# Swapping residues in a minibinder against a phage carboxypeptidase

The target is D-alanyl-D-alanine carboxypeptidase from an uncultured Caudovirales phage.

Target sequence: MPVVWQCSKDKLDPTFCQDVDELLTLRPETWYVTSSFRGLAEQAVLYIRYQAGGAKAAPAGMSAHNFGLAVDVVLDGSMKPGLQMNWDTGLPAWLGLRAAIAAHPRLHSGWSFGDWPHIEAVNWKGKRYPKPLDRVGVMT

Starting binder: DDDGNITNTLTRSPDGRVPNLTVRVGKLRLIIKARLIKQSDKFFKVKVTVIKFDENGKPTITKYELDLPKNPDTQ

The two are predicted to dock like this:
């Protein structure tokens, strides 16, 4: 099904972006991409909020989102406009996505660390080191 | 590689609200300050100050506003 991008692709790693788009397009369900690249400053604010009692967030520079190597997805609720997310990981759509990612040579699901909407590149940490850290989108 | 390590250090803010965060990425050093401006049903509006230090310790300051969802499922 066509993928619905609710965020910019411009700062994603081109290979990662293509892999995600192709994987999700092959799914029988429609998937929404709700988050992509996240700069260090935005990540830092999320981490500050977490340390003050808010929703869990990785430290700045410790998220694959900071390097354009992760996205978050949500299952389409097209039968009910505005319904985009279901937390029931037992649904066939969510299990099917997990299985498709597990079979993919370059993608890894956040399922193993409790973030099943999260899709990232395998070995994303290795990809950040050949490049200077100043290529991380620190302000955007 | 050790030179690629990234550190996050929380420091107490002068107003005692939320802490400041110092982030080091190689030779890049950032201080991020976040201050709640207002909140609604769906989001917190935060004023963000970023102080970036170059290799010589020269600061550049950027300020902007950011909306944070109240009930995000983000990591």
């Amino acid at each position: 099904m066509p993928v619905v991008w609710q965020c910019s692709k411009d700062k994603l790693d081109p290979t990662f972006c293509q892999d995600v788009d192709e994987l999700l397009t092959l799914r029988p369900e429609t998937w929404y991409v709700t988050s992509s690249f996240r700069g260090l400053a935005e990540q830092a604010v999320l981490y500050i909020r977490y340390q003050a009692g808010g929703a869990k967030a990785a430290p700045a520079g410790m998220s694959a989102h900071n390097f354009g190597l992760a996205v978050d997805v949500v299952l389409d609720g097209s039968m009910k406009p505005g319904l985009q997310m279901n937390w029931d990981t037992g649904l066939p759509a969510w299990l099917g996505l997990r299985a498709a990612i597990a079979a993919h040579p370059r993608l890894h699901s956040g399922w193993s660390f409790g973030d099943w909407p999260h899709i990232e590149a395998v070995n994303w940490k290795g990809k950040r080191y050949p490049k200077p850290l100043d290529r991380v989108g620190v302000m955007t | 590689d050790d030179d690629g390590n990234i550190t996050n250090t929380l420091t107490r803010s002068p107003d005692g609200r939320v802490p400041n965060l110092t982030v080091r990425v190689g030779k890049l050093r950032l201080i991020i300050k976040a201050r709640l401006i207002k909140q609604s049903d769906k989001f917190f509006k935060v004023k963000v100050t970023v102080i970036k230090f170059d290799e010589n310790g020269k600061p550049t300051i950027t300020k902007y506003e950011l909306d944070l969802p109240k009930n995000p499922d983000t990591q």

All structures and binding effects here are computed predictions, not measurements.

## V to A at position 23, L to V at 66, L to P at 68

Q: Are these binder swaps expected to improve, impair or maintain binding?

A: They likely impair it greatly, so the starting design remains the running best. The binder docks differently: its position 23 moves from target A60 to V45, while 66 and 68 leave the V45 helix for target M62. Smaller side chains and a strand-disrupting proline may undermine the original fit.

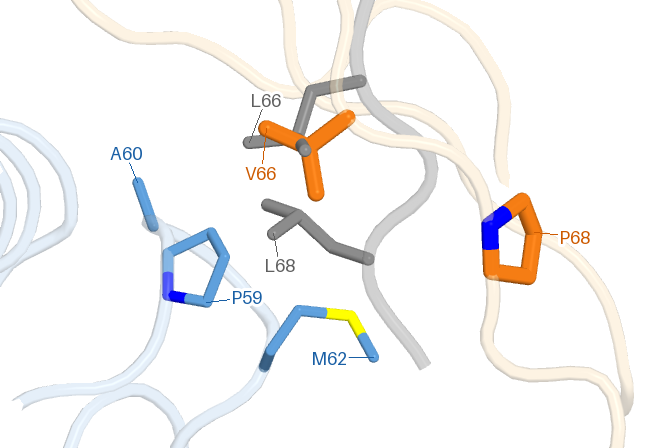
Swaps to V66 and P68 near target P59, A60 and M62, overlaid on the new pose (old side chains gray, new orange, target blue). Each close-up shows one of several predicted models, with close polar atoms joined by dashes; the discussion ignores those that don't recur across predictions.

## N to L at position 8, L to Y at 10, L to W at 66

Q: True or false: this variant is predicted to bind less tightly than the running best.

A: True, far less. Binder N8 had hydrogen-bonded to target A60's backbone, L10 met target Q51, and L66 met target E42 and V45. Now no reliable pose emerges, perhaps partly because leucine's side chain cannot hydrogen-bond.

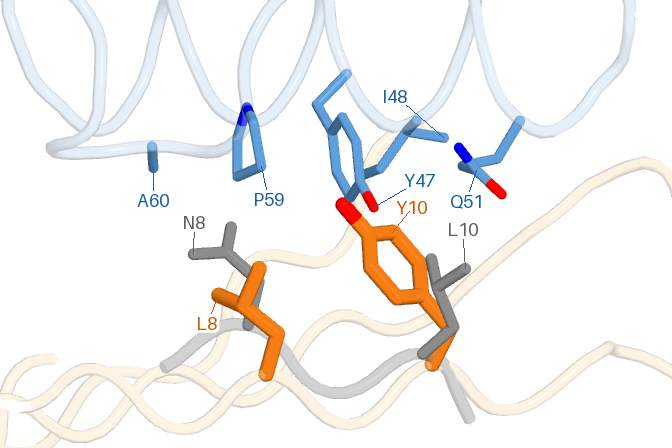
Swaps to L8 and Y10, placed on the earlier pose near target Q51, P59 and A60.

## N to M at position 8, V to M at 50, L to Y at 68

Q: Do these swaps improve complementarity with the target?

A: No, predicted binding worsens sharply, and the binder's placement becomes uncertain. It gives up N8's polar amide, while bulkier residues may crowd target A41, which V50 grazed, and target V45, L46 and R49, where L68 rested.

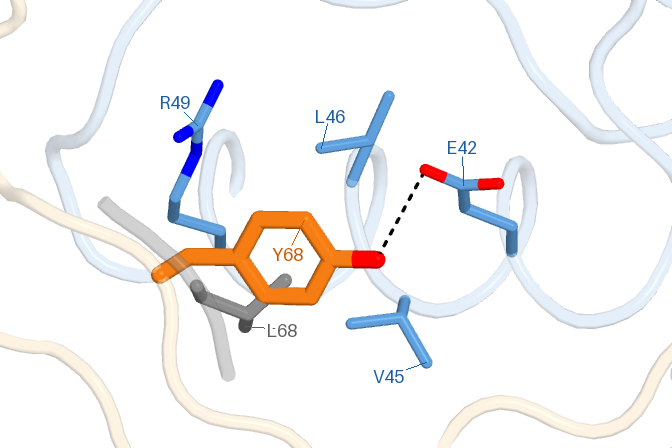
The swap to Y68, with target E42, V45, L46 and R49.

## F to Y at position 43, Q to N at 75

Q: Is this variant predicted to be affinity-enhancing, affinity-reducing or neutral?

A: Neutral, so it is not kept. Neither position holds the target firmly before or after, which may explain the tolerance, although binder Y64 newly meets target M139.

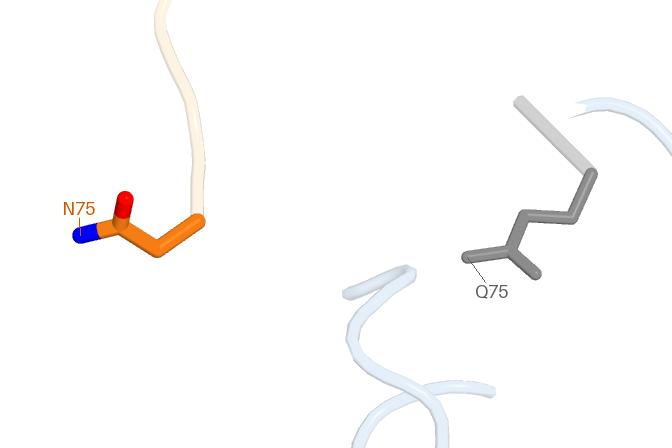
The swap to N75, with the old binder overlaid on the new pose.

## D to K at position 73, Q to P at 75

Q: Estimate whether these swaps improve, impair or maintain binding.

A: They likely maintain it, and the running best stands. In the binder's tail, K73 turns a like-charge encounter with target D115 into a salt bridge, and P75 touches target M85. These attractive contacts leave the lack of gain unexplained.

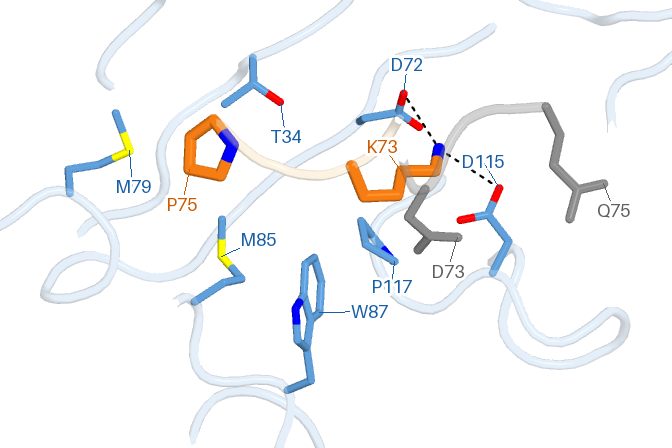
Swaps to K73 and P75 near target D72, M85, W87 and D115.

## I to Q at position 6, V to Y at 23, Y to I at 64

Q: True or false: modelled binding is weaker than for the running best.

A: True, much weaker, with no dependable pose. Binder I6 and V23 had lain against the target's A60–M62 loop, while Y64 only brushed target A41 and E42. That loop may suit compact, nonpolar partners.

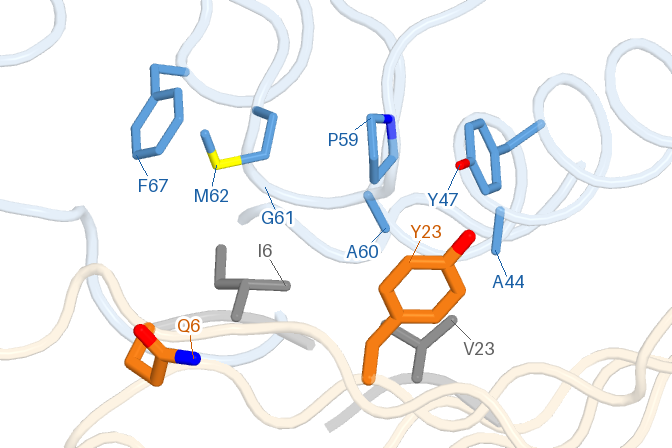
Swaps to Q6 and Y23, with target Y47, A60, G61 and M62.

## I to H at position 6, V to W at 23, Q to W at 75

Q: Does this variant fit the target better?

A: No, computed binding falls steeply, and docking is unresolved. Rings replace binder I6 and V23 beside the same target loop, suggesting crowding, though the tryptophan at the loosely held tail could also contribute.

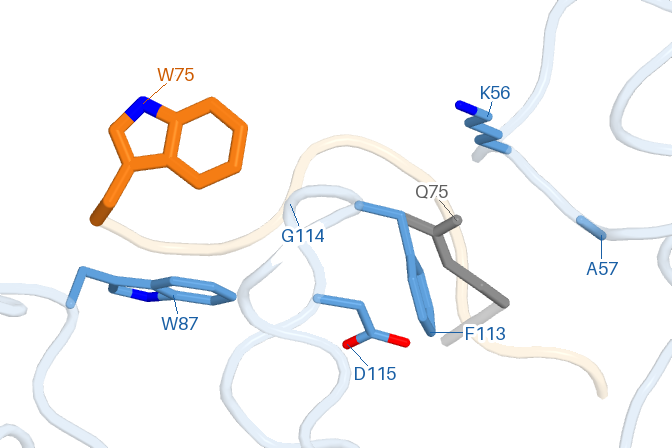
The swap to W75, placed on the earlier pose near target K56, W87 and F113.

## V to L at position 25, L to Y at 30, K to Y at 52

Q: Classify the expected effect on affinity: enhancing, reducing or neutral.

A: Neutral; the swaps are dropped. As the pose shifts, binder position 25 trades target L133 for L40, 30 trades target L40 for V136, and 52 stays unengaged. New hydrogen bonds from binder R12 to target Q51 may offset packing lost at target A44, V45 and M62.

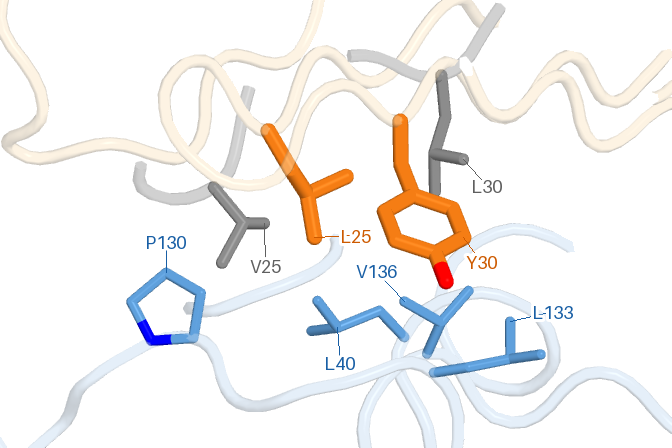
Swaps to L25 and Y30 near target L40, L133 and V136.

## L to N at position 10, L to F at 30, T to A at 74

Q: Should these swaps improve, impair or maintain binding?

A: They likely impair it severely, leaving no trustworthy pose. The binder leucines had rested on target Q51 and L40, respectively. Losing them plausibly matters more than losing T74's glancing contacts, but the effects cannot be separated.

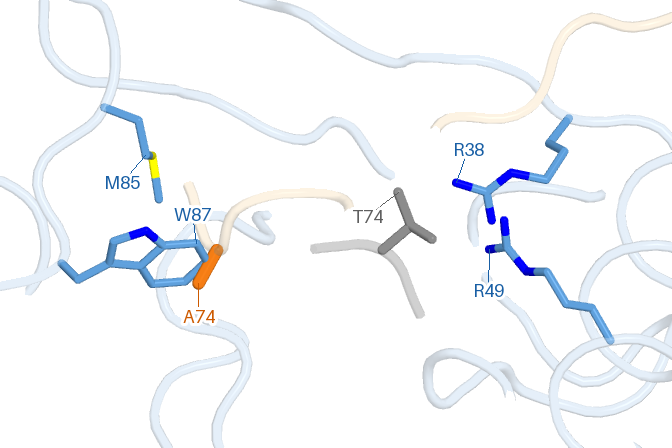
The swap to A74, placed on the earlier pose near target R38, R49, M85 and W87.

## A to V at position 34, K to R at 38

Q: True or false: this variant should bind less tightly than the running best.

A: False; it is predicted to bind more tightly and becomes the running best. The pose shifts, taking binder position 34 from target V45 to I48, while 38 still has no stable contact. Valine's extra methyl groups may fill space against the helix, though neither swap is tested alone.

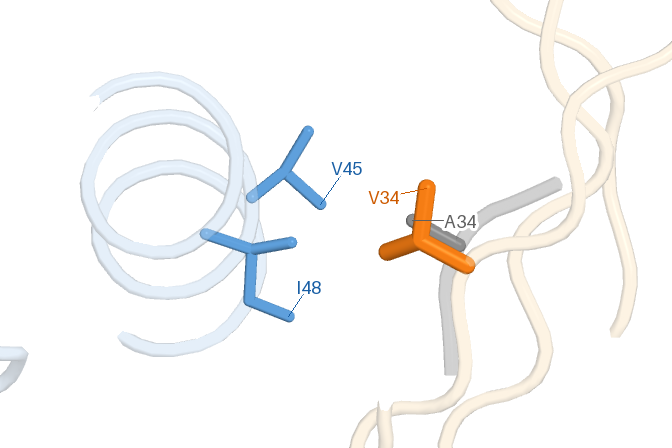
The swap to V34, with target V45 and I48.

## K to N at position 58, T to K at 62

Q: Do these swaps improve the interface?

A: No, predicted binding is essentially unchanged, and neither is kept. Neither position engages the target, before or after. A shift brings binder F44 onto target G54 but removes packing by binder N8 and V25, possibly an even trade.

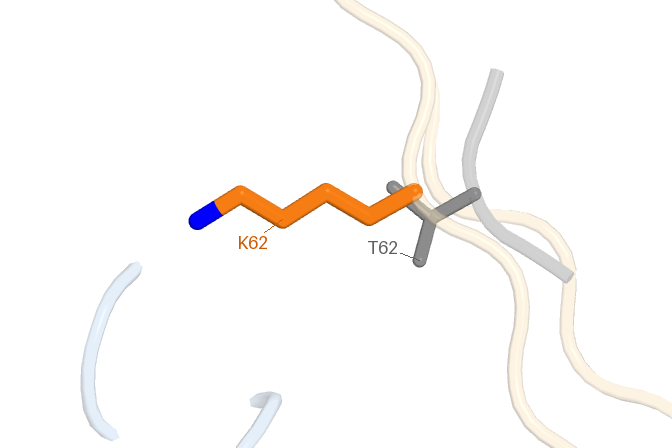
The swap to K62, with the old binder overlaid on the new pose.

## N to Q at position 8, N to D at 20

Q: Classify this variant as affinity-enhancing, affinity-reducing or neutral.

A: Strongly affinity-reducing in the prediction, with no settled pose. Glutamine may be too long to reproduce binder N8's hydrogen bond to target A60. Binder N20 had no lasting contact, but the added charge could also matter.

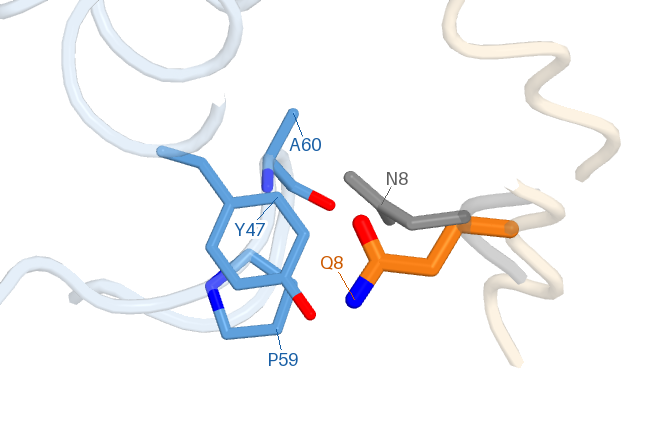
The swap to Q8, placed on the earlier pose near target Y47, P59 and A60.

## P to F at position 19, I to V at 32, D to K at 73

Q: Estimate whether binding improves, worsens or holds.

A: It likely improves, and this variant becomes the running best. In a shifted pose, binder F19 extends proline's contact with target I48 to Q51 and A52, while V32 keeps target A44 but releases A41. Binder K73 forms salt bridges with target D72 and D115 and leans on target W87. Broader packing and charge pairing may both help, although K73 brought no gain when paired earlier with P75.

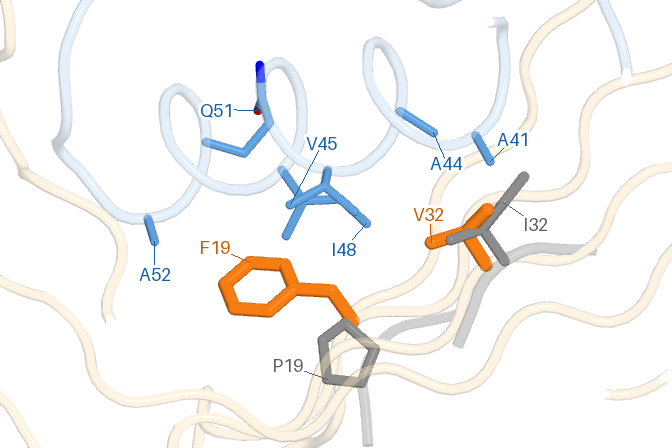
Swaps to F19 and V32, with target A44, I48, Q51 and A52.

## D to Y at position 2, L to K at 21, Q to M at 75

Q: True or false: this variant is expected to bind less tightly than the running best.

A: True. Binder L21 had covered target A44, Y47 and I48; lysine retains only Y47, and its charge probably suits this nonpolar patch poorly. Binder Y2 gains target F67 and R128, apparently without compensating, while M75 remains marginal.

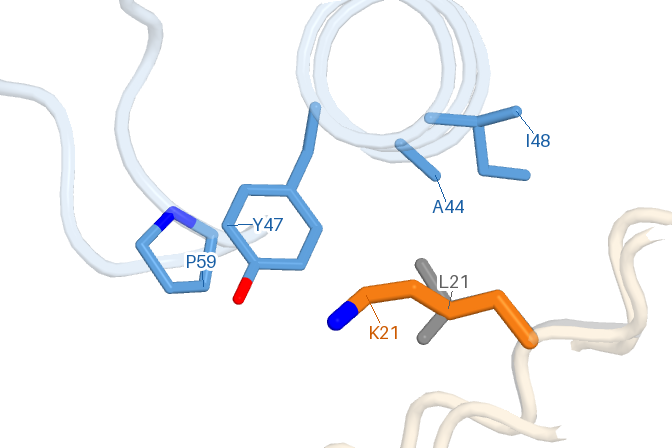
The swap to K21, with target A44, Y47, I48 and P59.

## L to V at position 28, Q to F at 75

Q: Do these swaps improve complementarity?

A: No, modelled binding stays about level, so the running best stands. Binder position 28 exchanges target M139 for L40, V136 and T140, and F75 settles against target W87. The contacts do not explain why this added packing brings no benefit.

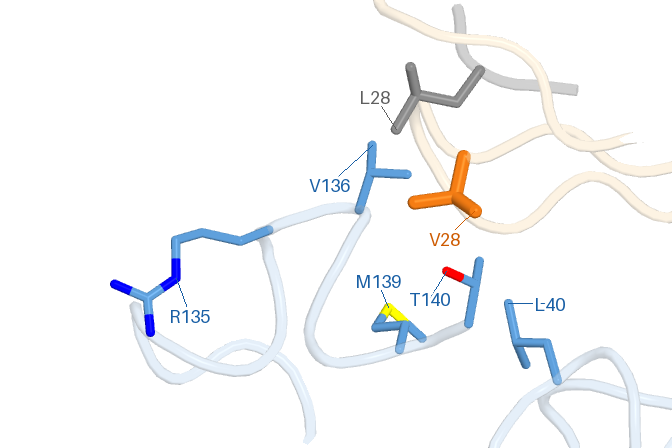
The swap to V28, with target L40, V136, M139 and T140.

## V to I at position 32, L to E at 68, Q to R at 75

Q: Is predicted affinity enhanced, reduced or unchanged?

A: Greatly reduced. Binder I32 adds target I48, and E68 and R75 form salt bridges with target R49 and D115, respectively. However, the pose shifts, position 68 loses target V45, and binder L30 and F44 lose helix contacts. Exposed salt bridges may not repay lost nonpolar packing.

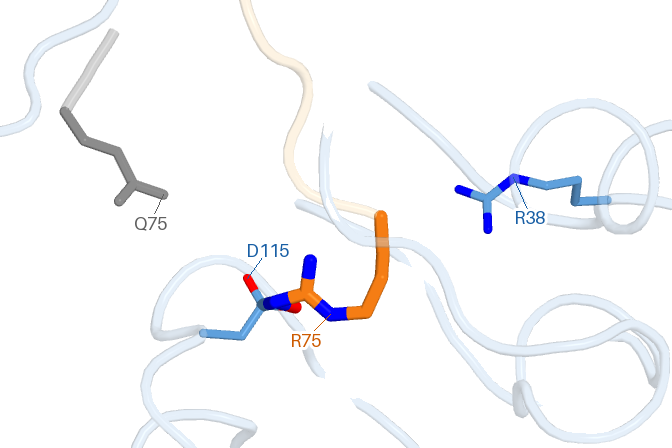
The swap to R75 near target R38 and D115.

## The overall best design

The best design carries F19, V32, V34, R38 and K73, and is predicted to bind far better than the start.

Final binder: DDDGNITNTLTRSPDGRVFNLTVRVGKLRLIVKVRLIRQSDKFFKVKVTVIKFDENGKPTITKYELDLPKNPKTQ

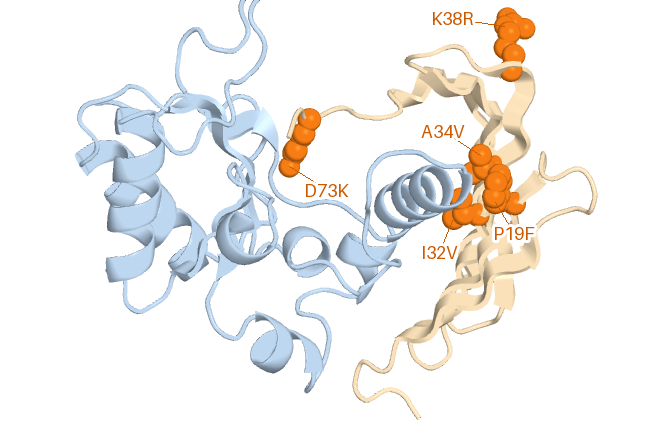
The final complex, with the target pale blue, the binder pale orange and changed side chains as orange spheres.

## What this target wants

The predictions favor a nonpolar sheet face against the target's L40–A52 helix: aliphatic side chains at binder positions 21, 30, 32, 34, 48, 50 and 68, with phenylalanines at 19 and 44. Beside the target's P59–G61 loop, they favor binder I6, a compact V23 and a hydrogen-bonding N8. Binder K73 complements target D72 and D115, though its own contribution is unproven.

They disfavor replacing binder N8 or L10, putting polar residues at 6, aromatics at 23 or lysine at 21, and exchanging L68 for proline, tyrosine or glutamate. Each warning comes from combined swaps. Extra contacts at the binder's ends appear to be no substitute for this central packing.